# Editing a helical minibinder against a putative pre-16S rRNA nuclease

The target, a putative pre-16S rRNA nuclease from Albidiferax ferrireducens: MPLPLQPMPEPLIKPLADAAPGENPVHVAANLQTFLALDFGLKRTGFAVGNRLLRTAQPQGTIAAEGDARFVKIALQLKEWQPDALVVGVPFHPDGAAHENTLRARRFARQLQGRFKLPVFEVDERYTTTEALGRGARDADAMAACIILEQFLRSI

The starting binder, 66 residues long: MSEEEREEIREKIEYERALIRRINLEIARLRASGGSPGDRGLIARLEKLRAVSRREIARLRRRLAQ

The predicted pose of the binder on its target:
Amino acid sequence: MPLPLQPMPEPLIKPLADAAPGENPVHVAANLQTFLALDFGLKRTGFAVGNRLLRTAQPQGTIAAEGDARFVKIALQLKEWQPDALVVGVPFHPDGAAHENTLRARRFARQLQGRFKLPVFEVDERYTTTEALGRGARDADAMAACIILEQFLRSI
Amino acid sequence: MSEEEREEIREKIEYERALIRRINLEIARLRASGGSPGDRGLIARLEKLRAVSRREIARLRRRLAQ
């Protein structure tokens, strides 16, 4: 029995609200250089900042807030760092099926775009490599955001 | 703390030093290329990232001294 033709894999990065039907390659405009990534959690959101020229990121901290208070604290970080775009990690089941935290992370990404009017990119967390910088990390939530951002930066 | 933990801290310090060297190279390239207003903004954000790495090195050195 001949092997079936493999479909092209899903892009690891999706532009929020800019995705069009039939548009396969992720396009990140060249003028976007500084990025702030967020690792959404219900009570804690880790964040990291990185630069396209360096293709690496630095963990910055954790926002321990919920609801509207979380967005107020995010706004303070956006004022401090003036990123050109935001990056949000999106978790899935290993087989690619969505679960409750998938839906929460996607909603969070839509809220970021609506509130802050910045480009928002989603990163599939199934393809993040977690081992290289994890040991002895001062802030695990911030480090998770850093790993997400480094995957994003390597893919663009 | 264990010697394994001390070696991990030393590796993290070397990682941060390498990152500072890369940041310094990029700042130098941007300054040499004419210093447009966009380049000055990018240099400023690179300088902030460098400061984060410098602070992390200082923190890690204090841990080794304890």

The site centers on target strand residues T34, V49, N51, T56 and Q58, together with loop residues L53 and L54 and the helical residue W81. The binder's first helix meets L53, L54 and T56, while its second lies across the strands and W81. Both also reach a target loop that includes G136 and R138.

All structures and effects on binding are presumably sensible estimates from a prediction model, and none is measured. Each candidate is made from the incumbent, the best design so far, and compared with it. Edits always refer to binder residues.

## L19H/R45K

In the first helix, L19 rests against target T56 and Q58. In the second, R45 hydrogen-bonds to target T34. Changing them to histidine and lysine is predicted to destabilize the complex greatly.

H19 hydrogen-bonds to both of leucine's partners, and K45 forms a salt bridge with target D84, but binder Y15 loses its bond to target T56. The new polar contacts may not repay the cost of shedding water.

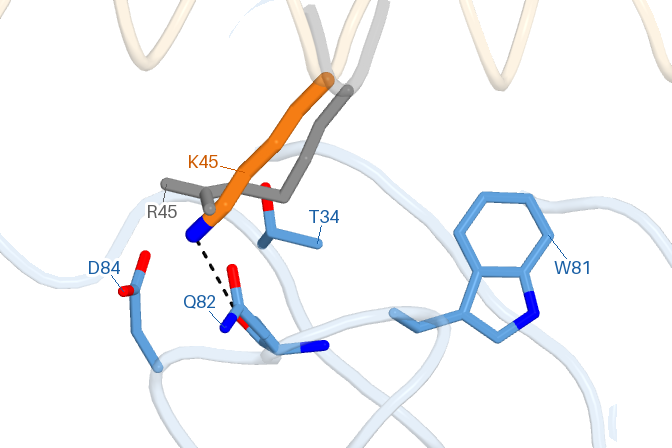
R45K near target T34, W81, Q82 and D84, with the old side chain gray, the new one orange and target residues blue. Throughout, dashed lines are the polar contacts of just the one model drawn; the discussion ignores those that don't recur across predictions.

## E8W/K12E/I23M/R59E

Binder E8 grazes target R135, K12 bonds to the backbone of target G136, I23 touches target L54, and R59 sits near the like-charged target R138. The combination is predicted to be harmful.

Salt bridges form from E12 to target R135 and from binder E56 to target R138, and M23 keeps isoleucine's partner, while W8 finds no steady contact. The charge pairing looks improved, so these contacts do not readily explain the loss.

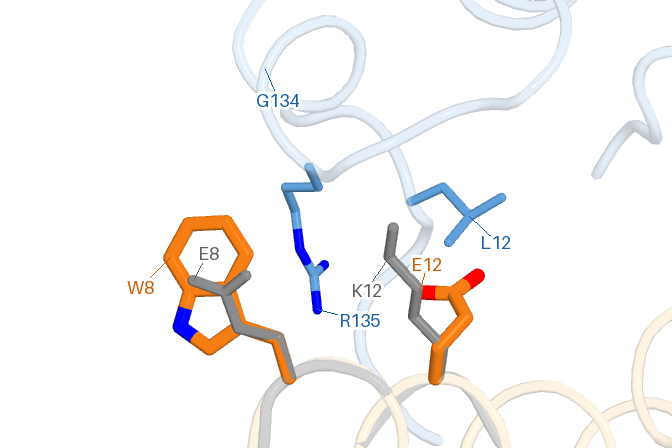
E8W/K12E near target L12, G134 and R135, with the old binder laid onto the new pose.

## K12M/E16T/R22I/E26D

These edits all fall in the first helix. K12 and R22 bond to the target backbone at G136 and L54, respectively, while E16 brushes target Q58 and E26 lies against target L53. A large destabilization is predicted.

The candidate cannot be placed reliably on the target. Methionine and isoleucine side chains cannot donate hydrogen bonds, so lost anchoring to the backbone is one possible cause.

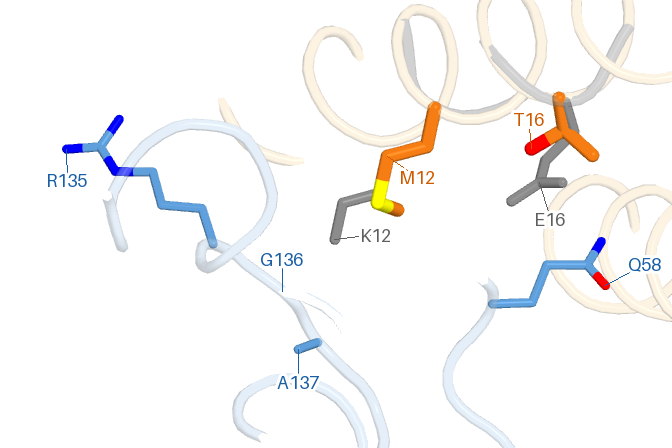
K12M/E16T laid onto the earlier design's pose, near target Q58, R135, G136 and A137.

## A44R/K48R/V52A/E56M

In the second helix, K48 pairs with target E80 and touches target W81, and V52 rests on target Q58 and W81. A44 and E56 have no steady partners. Together the edits are predicted to be very harmful.

Again no dependable binding arrangement emerges. Alanine may leave too little packing at position 52, though its share cannot be separated from the rest.

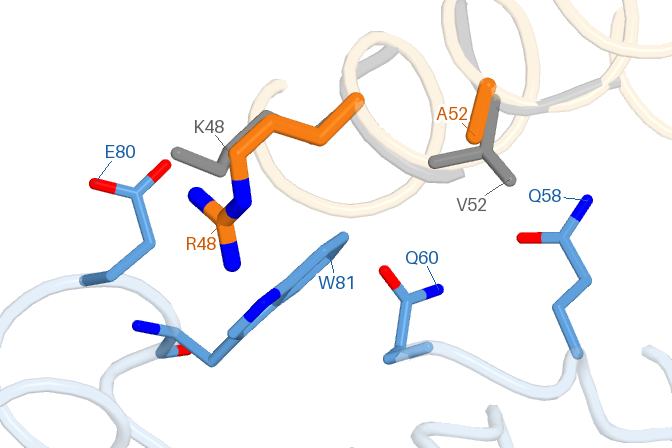
K48R/V52A laid onto the earlier design's pose, near target Q58, Q60, E80 and W81.

## K12R

Arginine replaces the lysine that bonds to the backbone of target G136. The edit is predicted to be harmless but brings no gain, so the starting design remains the incumbent.

R12 only skims target R135, G136 and A137, which suggests that the original hydrogen bond contributes little.

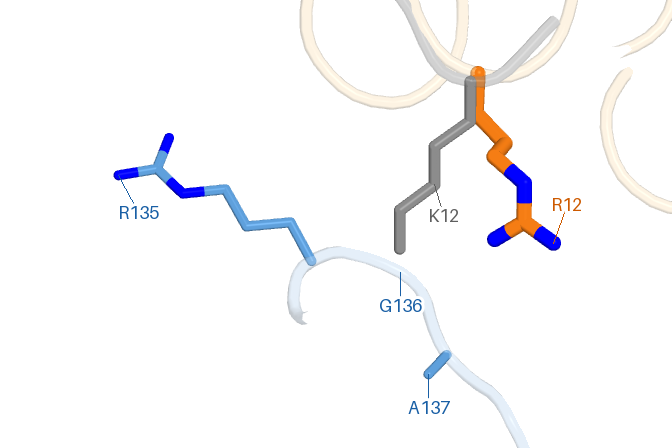
K12R beside target R135, G136 and A137.

## L49M/R63Q

Binder L49 sits among target V49, Q58 and W81, whereas R63 makes no steady contact. This pair is predicted to stabilize the complex, and the candidate becomes the incumbent.

M49 keeps target Q58 and W81, including a backbone hydrogen bond to Q58, and reaches target L54 in place of V49. Flexible, unbranched methionine may fit this surface better. Since Q63 also lacks a partner, L49M is the likelier contributor, although it is not tested alone.

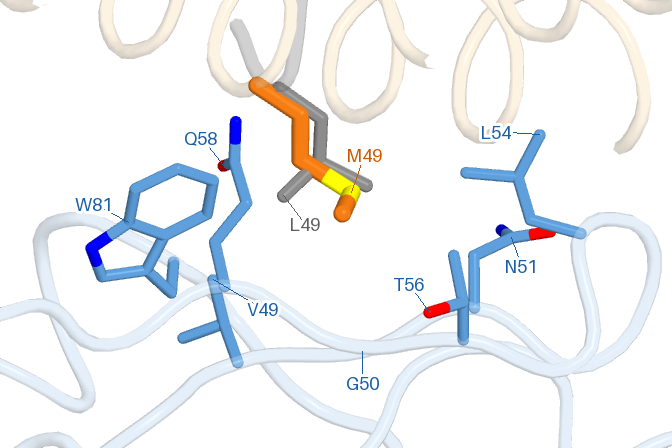
L49M among target V49, L54, Q58 and W81.

## I23M/E56W

I23 contacts target L54, and in the new incumbent E56 forms a salt bridge with target R138. Replacing both is predicted to destabilize the complex.

M23 still meets target L54, but W56 gives up the salt bridge and merely grazes target G136. The large ring apparently finds too little packing to compensate, and methionine may add a cost of its own.

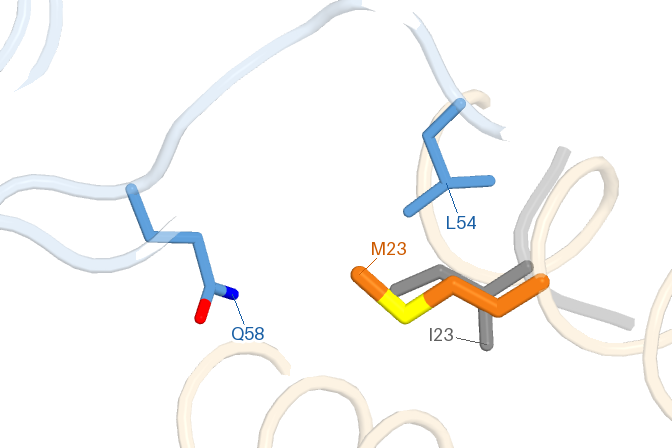
I23M near target L54 and Q58.

## I23K

Lysine replaces the isoleucine lying against target L54. This single edit is predicted to be severely harmful.

The binder's placement becomes uncertain, so no new contacts can be read. A leucine side chain offers nothing to offset a nearby charge, and position 23 probably needs to stay nonpolar.

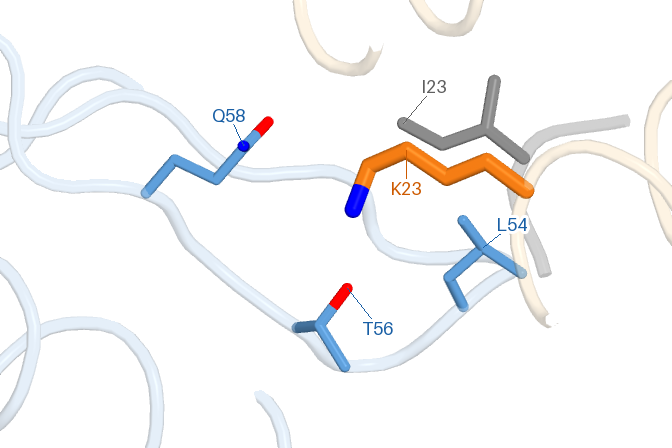
I23K near target L54, T56 and Q58.

## V52T

V52, which touches target Q58 and W81, exchanges a methyl group for a hydroxyl. The predicted effect is neutral, and the edit is not kept.

T52 hydrogen-bonds to target Q60 but leaves target W81. The polar gain and the packing loss may roughly cancel.

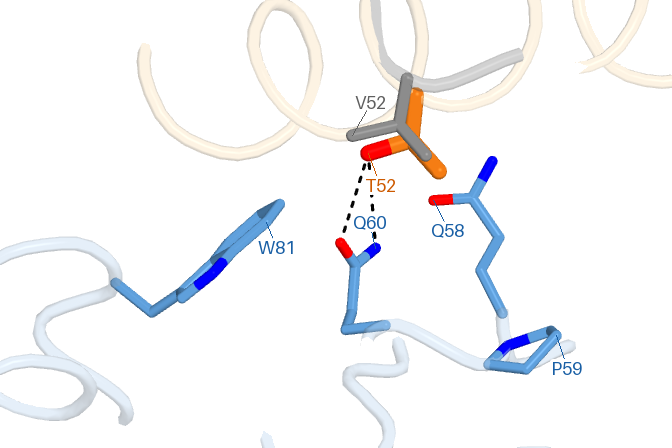
V52T among target Q58, P59, Q60 and W81.

## R22V/E56I

R22 lies against target L54 and bonds to its backbone, while E56 pairs with target R138. Making both nonpolar is predicted to destabilize the complex sharply.

V22 hardly reaches target L54, I56 has no steady partner, and the binder shifts. The lost polar links probably helped hold the helices in register.

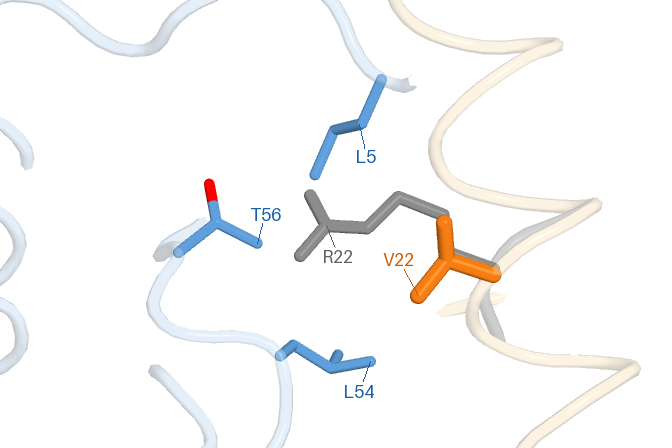
R22V near target L5, L54 and T56.

## R45E/V52S

R45 hydrogen-bonds to target T34, and V52 contacts target Q58 and W81. Reversing the charge of one and shrinking the other is predicted to do substantial harm.

E45 touches target T34 without the hydrogen bond, S52 bonds to target Q60, and binder K48 loses its salt bridge to target E80. A carboxylate at position 45 may be unwelcome near the acidic target D84.

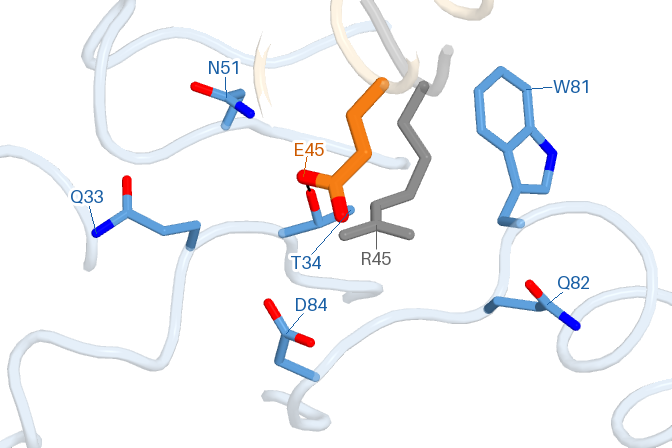
R45E near target T34, W81, Q82 and D84.

## R45F

Phenylalanine replaces the arginine that bonds to and rests on target T34. The edit is predicted to be helpful, and it joins L49M/R63Q in the incumbent.

The ring settles against target T34, V49, G50, W81 and P83. Covering this largely nonpolar patch appears to outweigh losing both arginine's hydrogen bond and the salt bridge from binder K48 to target E80. Because the edit comes alone, the credit is unambiguous.

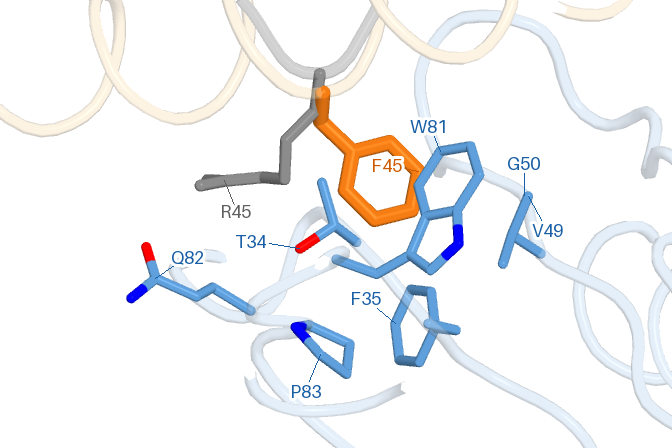
R45F among target T34, V49, G50, W81 and P83.

## F45Q/M49L

F45 covers the patch just described, and M49 now touches target G50, L54, Q58 and W81. Introducing glutamine and restoring leucine is predicted to be strongly destabilizing.

Q45 hydrogen-bonds to target T34 and to the target backbone at W81 and Q82, while L49 resumes its original contacts. Hydrogen bonds seem a poor substitute for the ring's broad packing, though the reversion may also contribute.

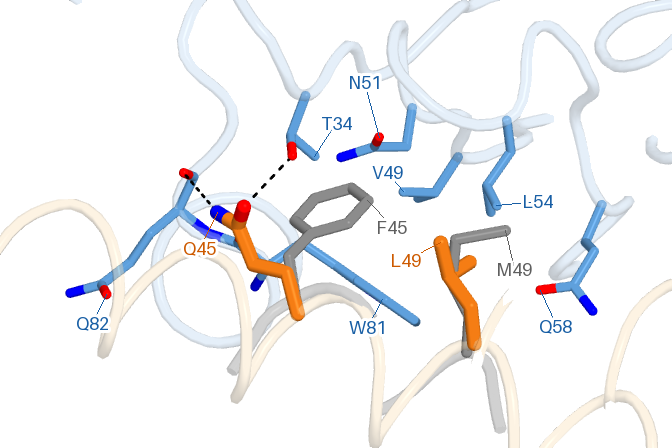
F45Q/M49L near target T34, V49, Q58, W81 and Q82.

## E26G/G38A/V52T/Q63R

E26 rests on target L53, and V52 on target Q58 and W81. Neither G38 nor Q63 has a steady partner. The set is predicted to leave stability about unchanged, and the incumbent stays.

G26 retains only a faint contact with target L53, and T52 again bonds to target Q60. Unless opposing effects cancel, the glutamate side chain at position 26 is dispensable.

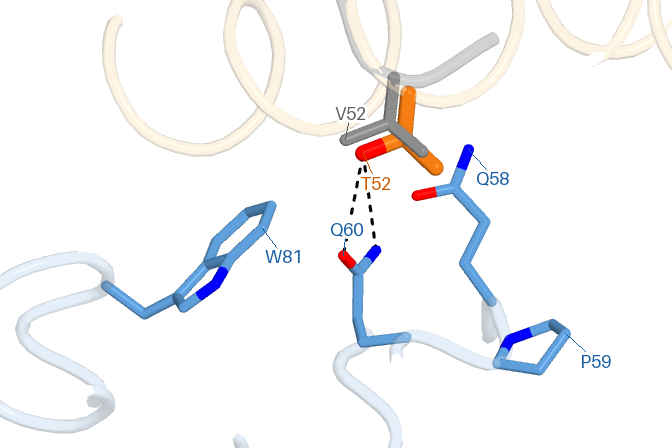
V52T beside target Q58, Q60 and W81.

## K12A/E26G/V52S/E56F

K12 bonds to the backbone of target G136, E26 touches target L53, V52 meets target Q58 and W81, and E56 pairs with target R138. These edits are predicted to stabilize the complex, and all are carried forward.

S52 hydrogen-bonds to target Q58 and Q60, and F56 lies against target A137 and R138. Binder E16 takes over the salt bridge to R138, while A12 and G26 make only glancing contacts. The benefit may come from adding ring packing while the target arginine keeps a charge partner, but no edit is isolated.

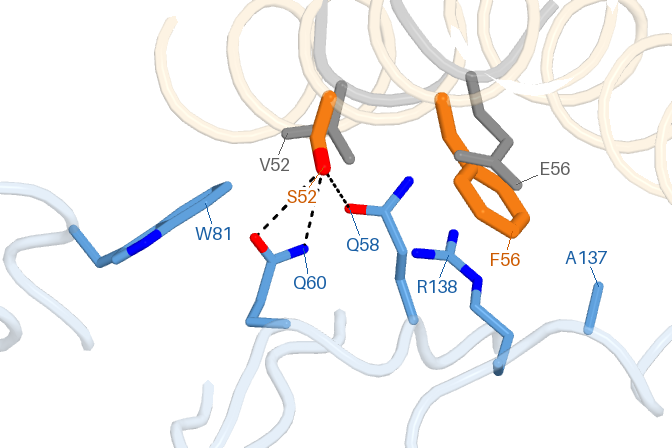
V52S/E56F near target Q58, Q60, A137 and R138.

## Y15F/F45Y/L46N/S52T

Y15 rests on target G134 and R135, F45 fills the patch beside target W81, L46 touches target N51, and S52 bonds to target Q58 and Q60. The predicted harm from these edits is large.

F15 loses steady contact, and T52 lacks serine's hydrogen bonds. Y45 bonds to the backbone of target F35 but leaves target V49 and P83, while N46 bonds to target N51. Satisfying the new polar groups may pull the interface out of its fit.

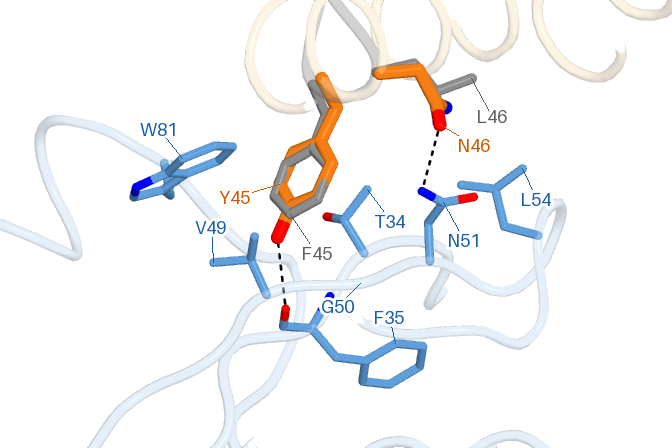
F45Y/L46N near target T34, F35, N51, L54 and W81.

## A12Y/L19A/F45V/L60F

A12 and L60 both graze target A137, L19 touches target T56, and F45 spans the patch from target T34 to P83. This candidate is predicted to destabilize the complex markedly.

V45 retains only target T34, A19 barely reaches target Q58, and F60 has no steady partner. Y12 does lie against target A137, but that peripheral contact probably cannot replace the central packing.

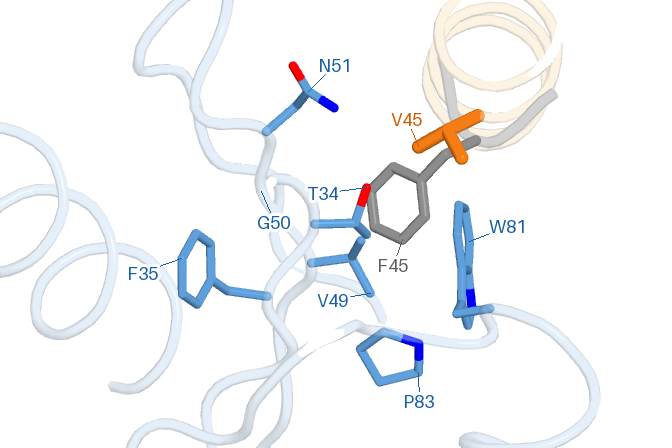
F45V among target T34, V49, G50, W81 and P83.

## E11N/F45I

E11 only brushes target G134, whereas F45 contacts target T34, V49, G50, W81 and P83. The pair of edits is predicted to be harmful.

I45 keeps just target T34 and W81, and N11 makes no steady contact. Hydrophobicity alone seems insufficient at position 45, since a branched chain covers less of the patch than a flat ring.

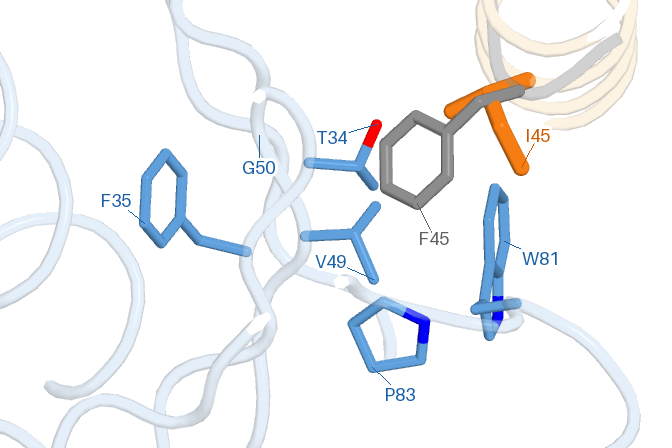
F45I among target T34, V49, G50, W81 and P83.

## E16Y/K48R/M49L/S52A

E16 pairs with target R138, and K48 bonds to the backbone of target E80. M49 touches target G50, Q58 and W81, while S52 bonds to target Q58 and Q60. The edits are predicted to destabilize the complex, so the incumbent stands.

R48 adds a bond to the backbone of target W81, but Y16 loses the salt bridge, L49 and A52 lack their predecessors' hydrogen bonds, and the binder shifts. Those losses plausibly outweigh the gain.

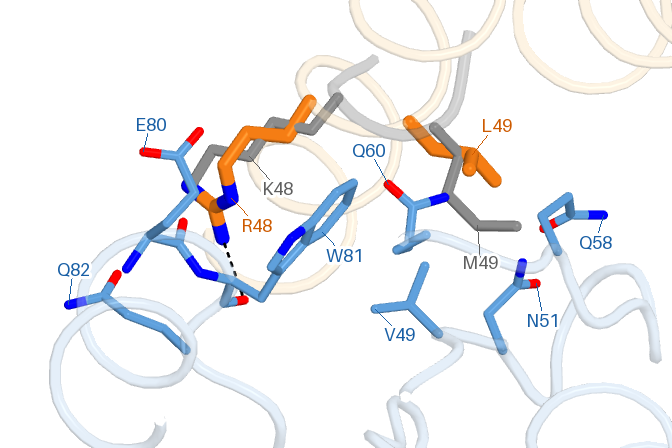
K48R/M49L near target V49, Q58, E80 and W81.

## What the target wants from a binder

The best design carries K12A/E26G/R45F/L49M/V52S/E56F/R63Q. Its interface is modelled with confidence, and its complex is predicted to be far more stable than the starting one.

Its sequence: MSEEEREEIREAIEYERALIRRINLGIARLRASGGSPGDRGLIAFLEKMRASSRRFIARLRRQLAQ

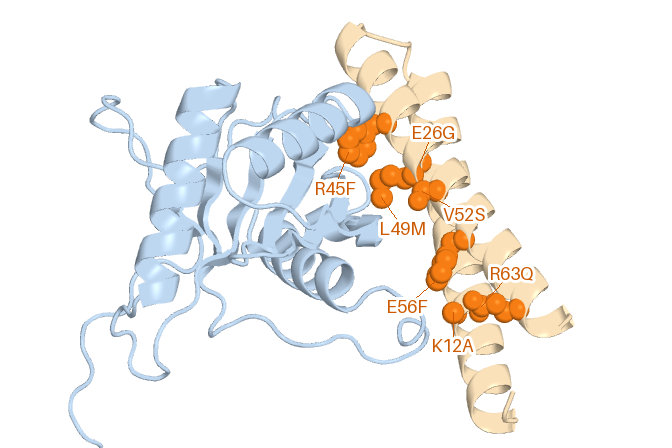
The final complex, with the target pale blue, the binder pale orange and side chains that differ from the start as orange spheres.

The predictions most clearly favor phenylalanine at binder position 45, covering target T34, V49, G50, W81 and P83. Every candidate that replaces it fares worse, although each carries other edits too. Further along that helix, combined edits support flexible methionine at 49 against target Q58 and W81, a small hydroxyl side chain at 52 for target Q58 and Q60, and phenylalanine at 56 beside target R138, with binder E16 supplying the countercharge.

On the first helix, the predictions favor isoleucine at 23 against target L54. Less directly, they support arginine at 22 for that residue's backbone and leucine at 19 against target T56. Positions 12 and 26 appear to tolerate very small residues.

The predictions argue against lysine at 23, against smaller or more polar replacements for F45, and against removing a polar anchor with nothing to take its place. Extra hydrogen bonds and salt bridges do not by themselves improve predicted binding at this site, where close packing around target W81 and L54 appears to come first.